Mutations in a minibinder against an HTH hxlR-type domain-containing protein

The target was an HTH hxlR-type domain-containing protein from Pseudomonadota.

Target sequence: MQAVEPPLAPEHGTPPPEPCRLVLDILNRIGDKWTVMVIGTLSNGPMRFNAIMRAISGISHRMLTLTLRGLEQDGLVKRTAYATIPPKVEYELTELGLSLIEPLRALGEWAVRNQPAIAAARARFGAGTAAPSE

Starting binder sequence: SKAEKLLKKFKKEREEFWREFIKEGRESAKIPGISLEELFDRMLSDFMEDLLEELGIKEEELKGLIEDIVFIFEVEAPEIIAFLKAEAAAEQ

Computed backbone of the complex, before any changes:
Amino acid sequence: MQAVEPPLAPEHGTPPPEPCRLVLDILNRIGDKWTVMVIGTLSNGPMRFNAIMRAISGISHRMLTLTLRGLEQDGLVKRTAYATIPPKVEYELTELGLSLIEPLRALGEWAVRNQPAIAAARARFGAGTAAPSE
Amino acid sequence: SKAEKLLKKFKKEREEFWREFIKEGRESAKIPGISLEELFDRMLSDFMEDLLEELGIKEEELKGLIEDIVFIFEVEAPEIIAFLKAEAAAEQ
Repeated sequence: MQAVEPPLAPEHGTPPPEPCRLVLDILNRIGDKWTVMVIGTLSNGPMRFNAIMRAISGISHRMLTLTLRGLEQDGLVKRTAYATIPPKVEYELTELGLSLIEPLRALGEWAVRNQPAIAAARARFGAGTAAPSE
Repeated sequence: SKAEKLLKKFKKEREEFWREFIKEGRESAKIPGISLEELFDRMLSDFMEDLLEELGIKEEELKGLIEDIVFIFEVEAPEIIAFLKAEAAAEQ
């Protein structure tokens, strides 16, 4: 089972309440960096697959395929295939997908704002684990 | 000419297109949610856009030749898709 069921709020011998699981399921899906980058890339409108891939440094064909499929499955992205010659296939955020932009932006702003404090804490932790010699 | 450049580039890249399609198709045949036909449409869409953009050809300039190229891919696709489906079924 590839369940991402968190241990954060287990009740005595039972799985977490349904609302907790739903939130954690969403967080596990959107916590993936490729998912976040795809949502951000599509924020300005429809794009073809290769355009999305060029906009996201380091993403592979396979990873973008899987990411878009998951977003489609969750109703966050829609794929439109136009019957033209040559064929045209585009991806774009649904209304639900667009609603995620502000929460993700807020999280990103928090991360940028707090990066120095996190870096300082990491440095203190590393200094505490390094054994000084005389 | 632009027509000669388009034909030369198509001939040069046609085998690579199918090689990449087969590679991606093997991965997609294992995963529910995307059909090989959808993958083909996506990859052909991107291939033609990139090809025309690279050569500075607008869709309207060489419409007949572009349609012929697309037709060649569309005629070839069913056999390759059937091969991939049969290969995936045999591995099950």

Nothing here was measured at the bench: every structure and every outcome was a computational prediction.

The first candidate, p.Glu38Ile in the binder's second helix, was predicted to be damaging, so the starting design remained the incumbent. Glu38 had rested against target Arg79 and hydrogen-bonded to it through its own backbone. With isoleucine, the binder could not be placed reliably. A branched, nonpolar side chain may have been a poor neighbour for that arginine.

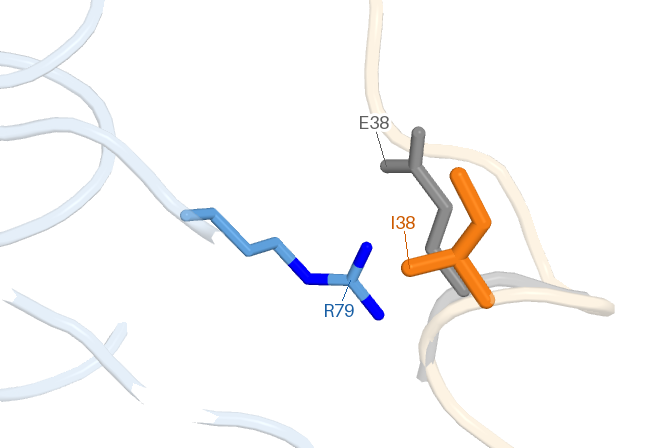
The p.Glu38Ile variant overlaid on the earlier pose near target Arg79, with the old side chain gray, the new one orange and target residues blue. Here and below, any dashes link polar atoms that lie close in one sampled model; the description keeps to bonds found in a majority of the models.

With p.Glu59Pro, in the loop after the second helix, predicted binding was stronger, and this candidate became the incumbent. Both side chains lay against target Pro86. Binder Leu52 now reached Pro86 too, while binder Val70 lost contact with target Ile85. Proline plausibly stiffened the loop and suited the nonpolar ring opposite better than a charged residue had.

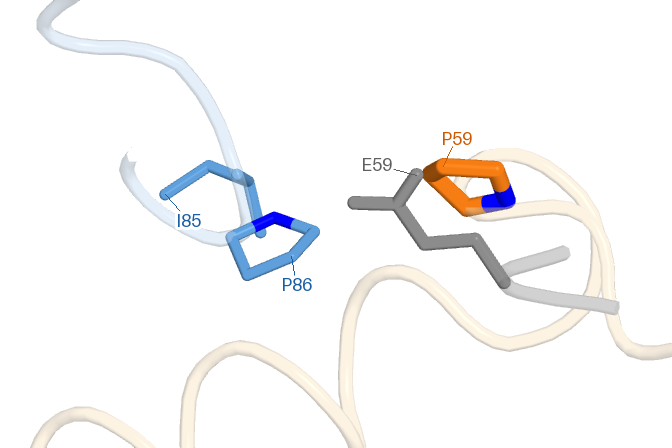
The p.Glu59Pro mutation with target Ile85 and Pro86.

Next, p.Asp41Glu in the second helix was expected to enhance affinity and was carried forward. Aspartate had only grazed target Arg79 and Val89, whereas glutamate formed a salt bridge with the former and settled against the latter. Since the charge was unchanged, the benefit probably came from the reach of an extra methylene.

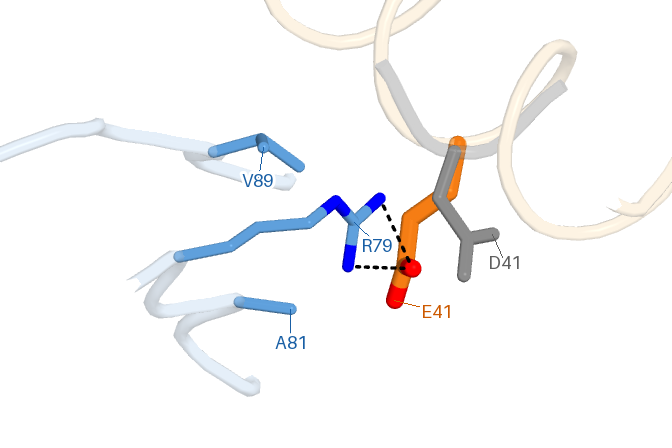
The p.Asp41Glu mutation with target Arg79, Ala81 and Val89.

In the third helix, p.Val70Arg was predicted to be severely damaging and was dropped. Valine had sat against Pro86 and Pro87 in a target loop, and the arginine variant had no dependable binding mode. Proline rings offer little to a long, positively charged side chain, which likely explained the loss.

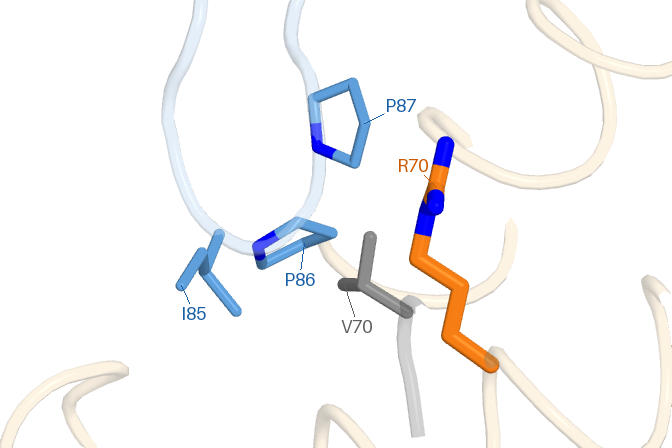
The p.Val70Arg mutation with target Ile85, Pro86 and Pro87.

The second-helix mutation p.Ser45Tyr made predicted binding far weaker, and the incumbent stood. Serine had hydrogen-bonded to the backbone of target Pro87 and Val89 while fitting against Lys88 and Val89. No trustworthy complex emerged with tyrosine. A site so close to the target's main chain presumably had no room for an aromatic ring.

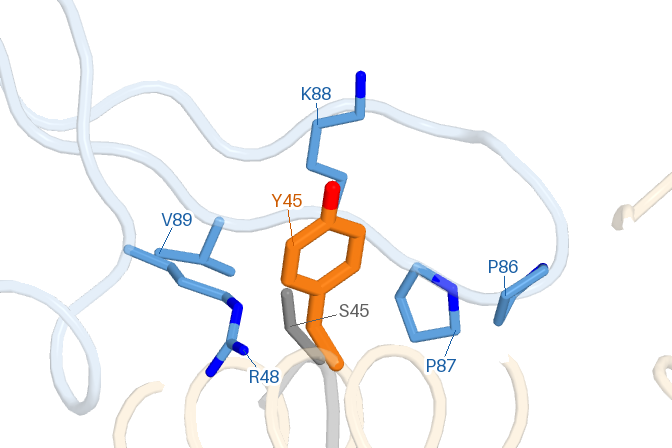
The p.Ser45Tyr variant overlaid on the earlier pose, with target Arg48 and Pro86 through Val89.

Back in the third helix, p.Val70Glu was expected to reduce affinity sharply and was rejected. Where valine had covered target Pro86 and Pro87, glutamate left the binder's placement uncertain. With both charges faring badly, the simplest inference was that this site needed a compact, nonpolar residue.

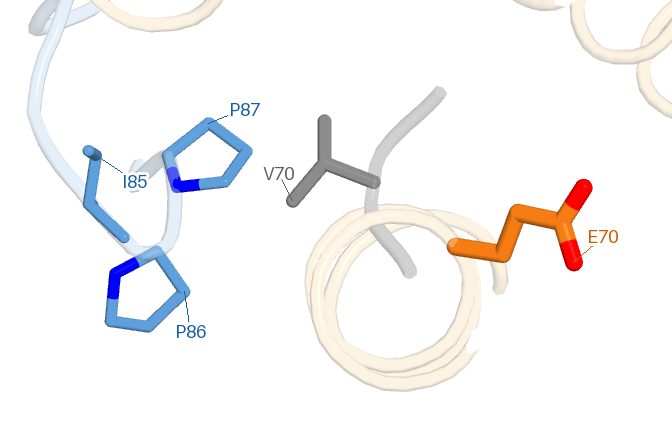
The p.Val70Glu mutation with target Ile85, Pro86 and Pro87.

The candidate p.Gly33Asp, in the loop between the first two helices, was predicted to be highly damaging and was not kept. The glycine backbone had hydrogen-bonded to target Arg69. Aspartate might seem a natural partner for arginine, yet the variant could not be positioned with confidence. The loop may have depended on a backbone shape that glycine adopts more easily.

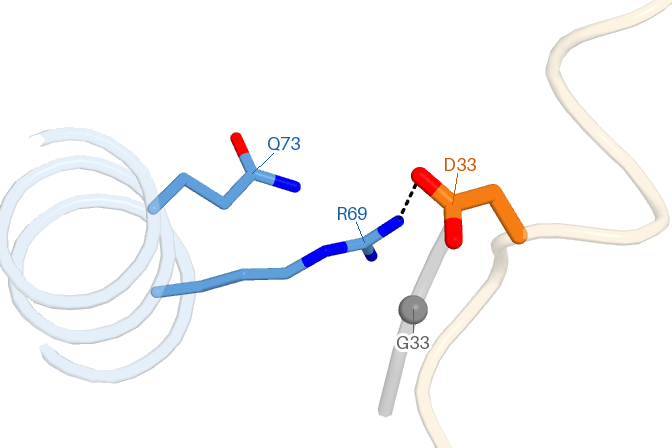
The p.Gly33Asp mutation with target Arg69 and Gln73.

In the second helix, p.Asp46Glu was predicted to be tolerated, without displacing the incumbent. Aspartate had formed a salt bridge with target Arg48, touched Asn50 and hydrogen-bonded to its backbone. Glutamate kept all this, leaned on target Arg48 and Phe49, and added hydrogen bonds to the Phe49 backbone and the Asn50 side chain. Elsewhere, binder Glu24 lost a hydrogen bond to target His61. That loss, or the cost of ordering a longer side chain, may have offset the additions.

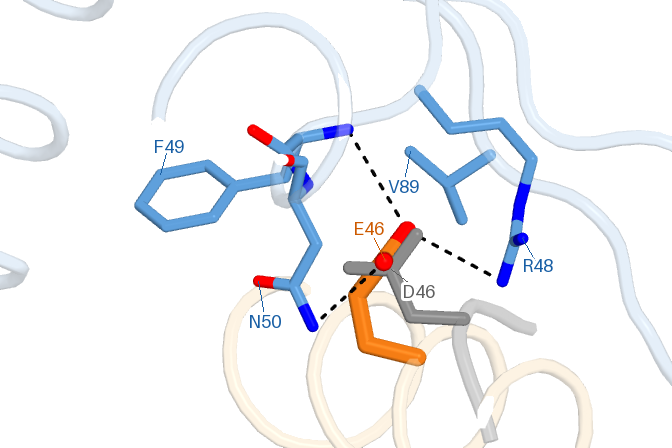
The p.Asp46Glu mutation with target Arg48, Phe49, Asn50 and Val89.

The pair p.Glu27Gln/p.Glu49Tyr, in the first and second helices respectively, was predicted to be highly advantageous and became the incumbent. Binder residue 27 only brushed target Arg62, before and after. Glu49 had lain against target Arg48 in a salt bridge. Tyrosine gave up the charge pairing but stayed against Arg48, spread onto target Pro86 and Lys88, and hydrogen-bonded to Thr84 and the Pro86 backbone.

Binder Lys63 also gained contact with target Ile85, while binder Glu41 and Leu44 lost theirs with target Val89 and Pro87, respectively. The contacts suggested that tyrosine, with its broad ring and polar tip, suited this stretch of the target, but neither mutation was tested alone, so the gain belonged to the pair.

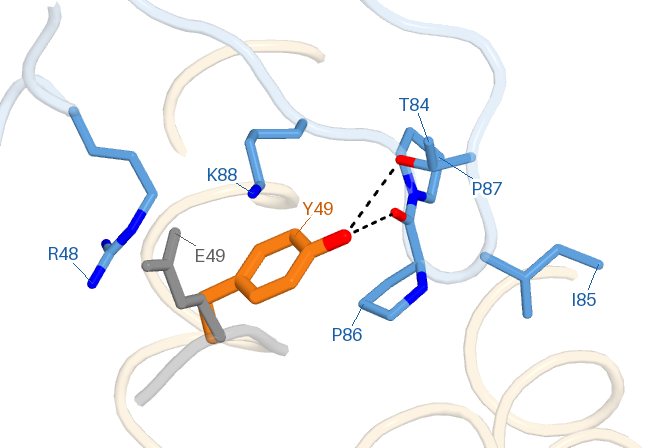
The p.Glu49Tyr mutation with target Arg48 and Thr84 through Lys88.

Predicted binding was essentially unchanged by p.Glu24Arg/p.Glu74Asp, and neither mutation was retained. In the first helix, arginine lay against target His61 as glutamate had. In the third, Glu74 had scarcely reached target Pro87, and the shorter aspartate made no lasting contact. Neither original side chain appeared critical.

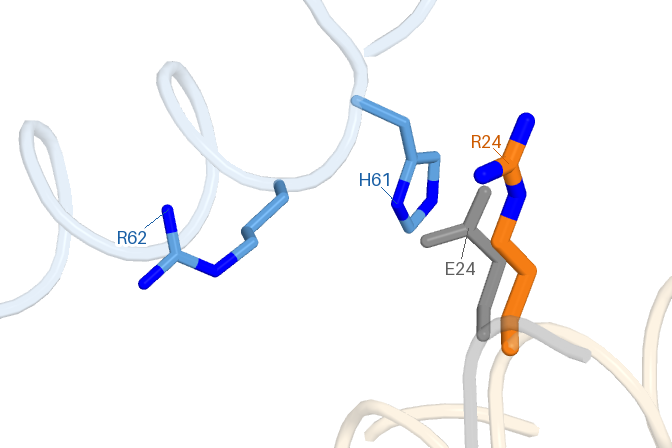
The p.Glu24Arg mutation with target His61 and Arg62.

A charge reversal in the second helix, p.Arg42Asp, was predicted to be tolerated, leaving the incumbent in place. Arginine had stretched across target Phe49, Val89 and Tyr91 and hydrogen-bonded to Thr65. Of those partners aspartate kept only Tyr91, now with a hydrogen bond, and it added a salt bridge to target Arg79. The new polar interactions seemed to compensate for the lost packing.

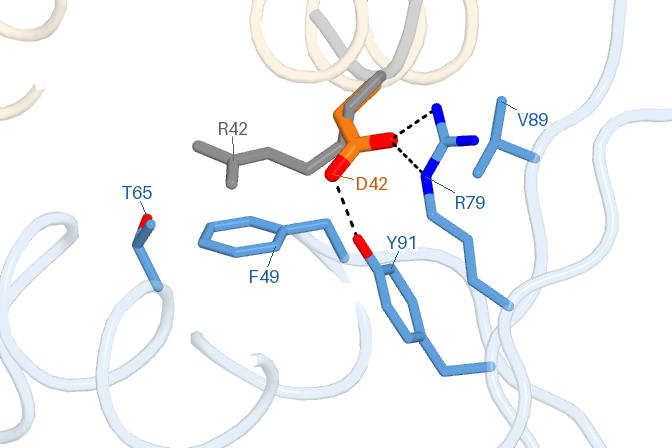
The p.Arg42Asp mutation with target Phe49, Thr65, Arg79, Val89 and Tyr91.

Further along that helix, p.Leu52Tyr was expected to reduce affinity and was set aside. Leucine's contact with target Pro86 gave way to a hydrogen bond to the Ile85 backbone. Binder Gln27, Glu41 and Leu44 picked up contacts with target Arg62, Val89 and Pro86, respectively. However, binder Pro59 came off Pro86, and binder Ile66 came off both Ile85 and Pro86. The bulkier ring probably disturbed the nonpolar cluster around this target loop.

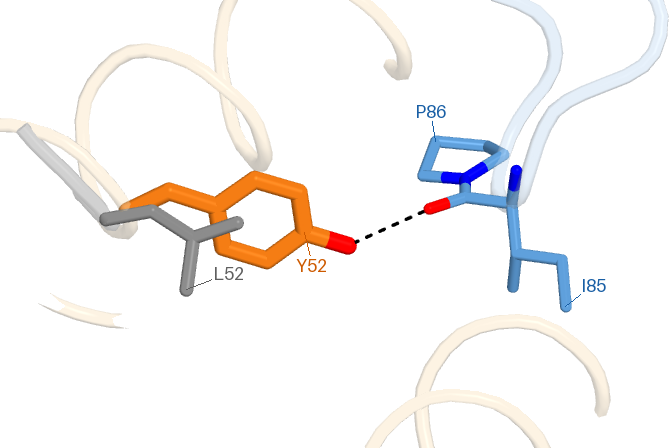
The p.Leu52Tyr mutation with target Ile85 and Pro86.

The candidate p.Glu38Gln was predicted to be neutral, so the incumbent kept glutamate. Glutamine preserved both the backbone hydrogen bond and the packing with target Arg79. The negative charge thus looked dispensable, suggesting that isoleucine had suffered from its shape or lack of polarity.

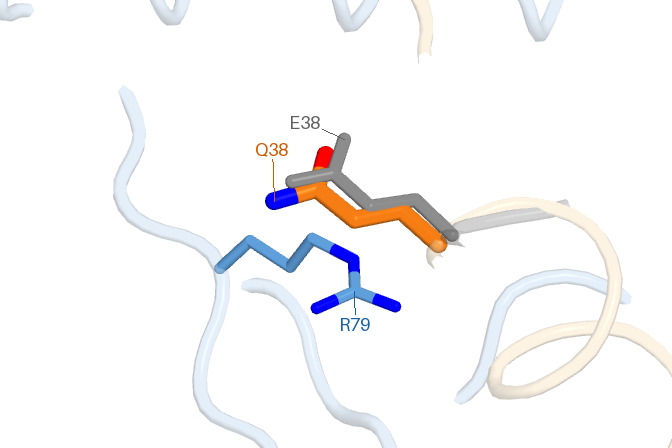
The p.Glu38Gln mutation with target Arg79.

With p.Ser45Thr/p.Ile66Tyr, predicted binding was much weaker, and the pair was discarded. In the incumbent, Ser45 nestled against target Lys88 and Val89 and hydrogen-bonded to the Val89 backbone, while Ile66 in the third helix covered target Ile85 and Pro86. The variant gave no reliable arrangement. Either threonine's added methyl or tyrosine's ring could have caused crowding, and their effects could not be separated.

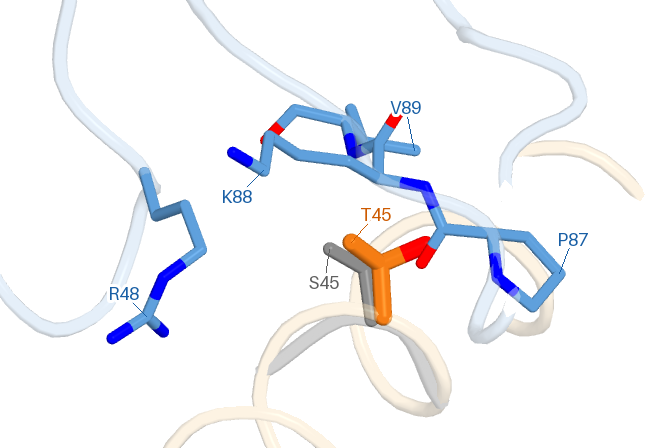
The p.Ser45Thr mutation, with the variant overlaid on the earlier pose beside target Arg48, Pro87, Lys88 and Val89.

The combination p.Ile31His/p.Ser45Asn was expected to reduce affinity greatly, and the incumbent held. Ile31, in the binder's first connecting loop, had made a hydrophobic contact with target Leu66, and Ser45 had gripped the target's Val89 backbone. How the variant would dock was unresolved. Every candidate that enlarged residue 45 had fared badly, consistent with a tight site, although the more polar histidine could also have been responsible here.

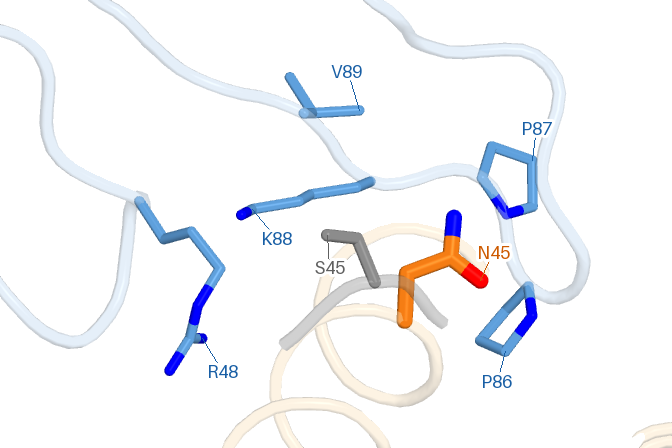
The p.Ser45Asn mutation with target Arg48 and Pro86 through Val89.

The pair p.Glu24Tyr/p.Lys63Met was predicted to be tolerated, with no gain to carry forward. Tyrosine took over glutamate's contact with target His61, and methionine in the third helix took over lysine's with target Ile85. Both contacts apparently depended more on having some side-chain surface present than on charge.

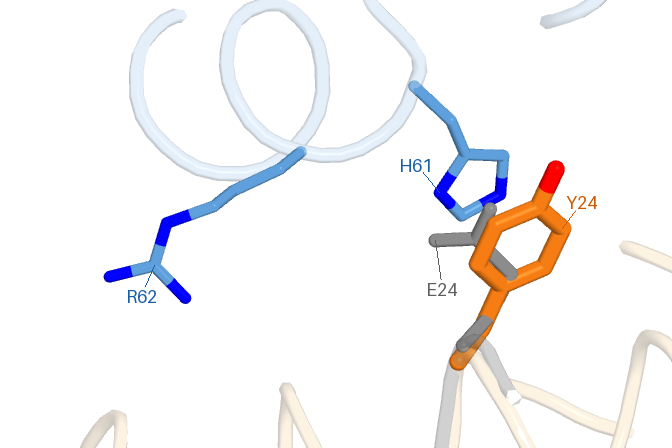
The p.Glu24Tyr mutation with target His61 and Arg62.

The best design overall carried p.Glu27Gln/p.Asp41Glu/p.Glu49Tyr/p.Glu59Pro. Its predicted binding was far stronger than that of the starting design, and its interface was modelled with confidence.

Final binder sequence: SKAEKLLKKFKKEREEFWREFIKEGRQSAKIPGISLEELFERMLSDFMYDLLEELGIKPEELKGLIEDIVFIFEVEAPEIIAFLKAEAAAEQ

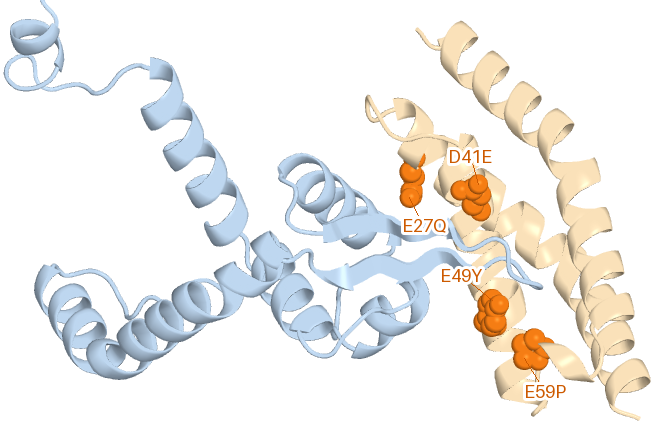
The whole final complex, with the target pale blue, the binder pale orange and the side chains that differ from the start as orange spheres.

Taken together, the predictions favored a binder that surrounded the target's Ile85, Pro86 and Pro87 with modestly sized nonpolar side chains: Leu52, Pro59 and Val70, joined by Met48 and Ile66, which were not tested individually. Along the binder's second helix, they favored a small serine at 45 to meet the target backbone and a glutamate at 41 long enough to reach target Arg79. Tyrosine at 49, spanning target Arg48 and the proline-containing loop, was favored in the company of Gln27. Binder Asp46, Asp50 and Glu53 supplied acidic partners for target Arg48, and a binder loop containing Ile31 and Gly33 met target Leu66 and Arg69.

The predictions left some freedom at binder positions 24, 42, 63 and 74, and accepted glutamine at 38 and glutamate at 46. They disfavored either charge at 70, tyrosine at 45 or 52, aspartate at 33 and isoleucine at 38, as well as both pairs that replaced Ser45. Extra hydrogen bonds alone did not guarantee stronger predicted binding, especially when the close fit around the target's Pro86 was given up.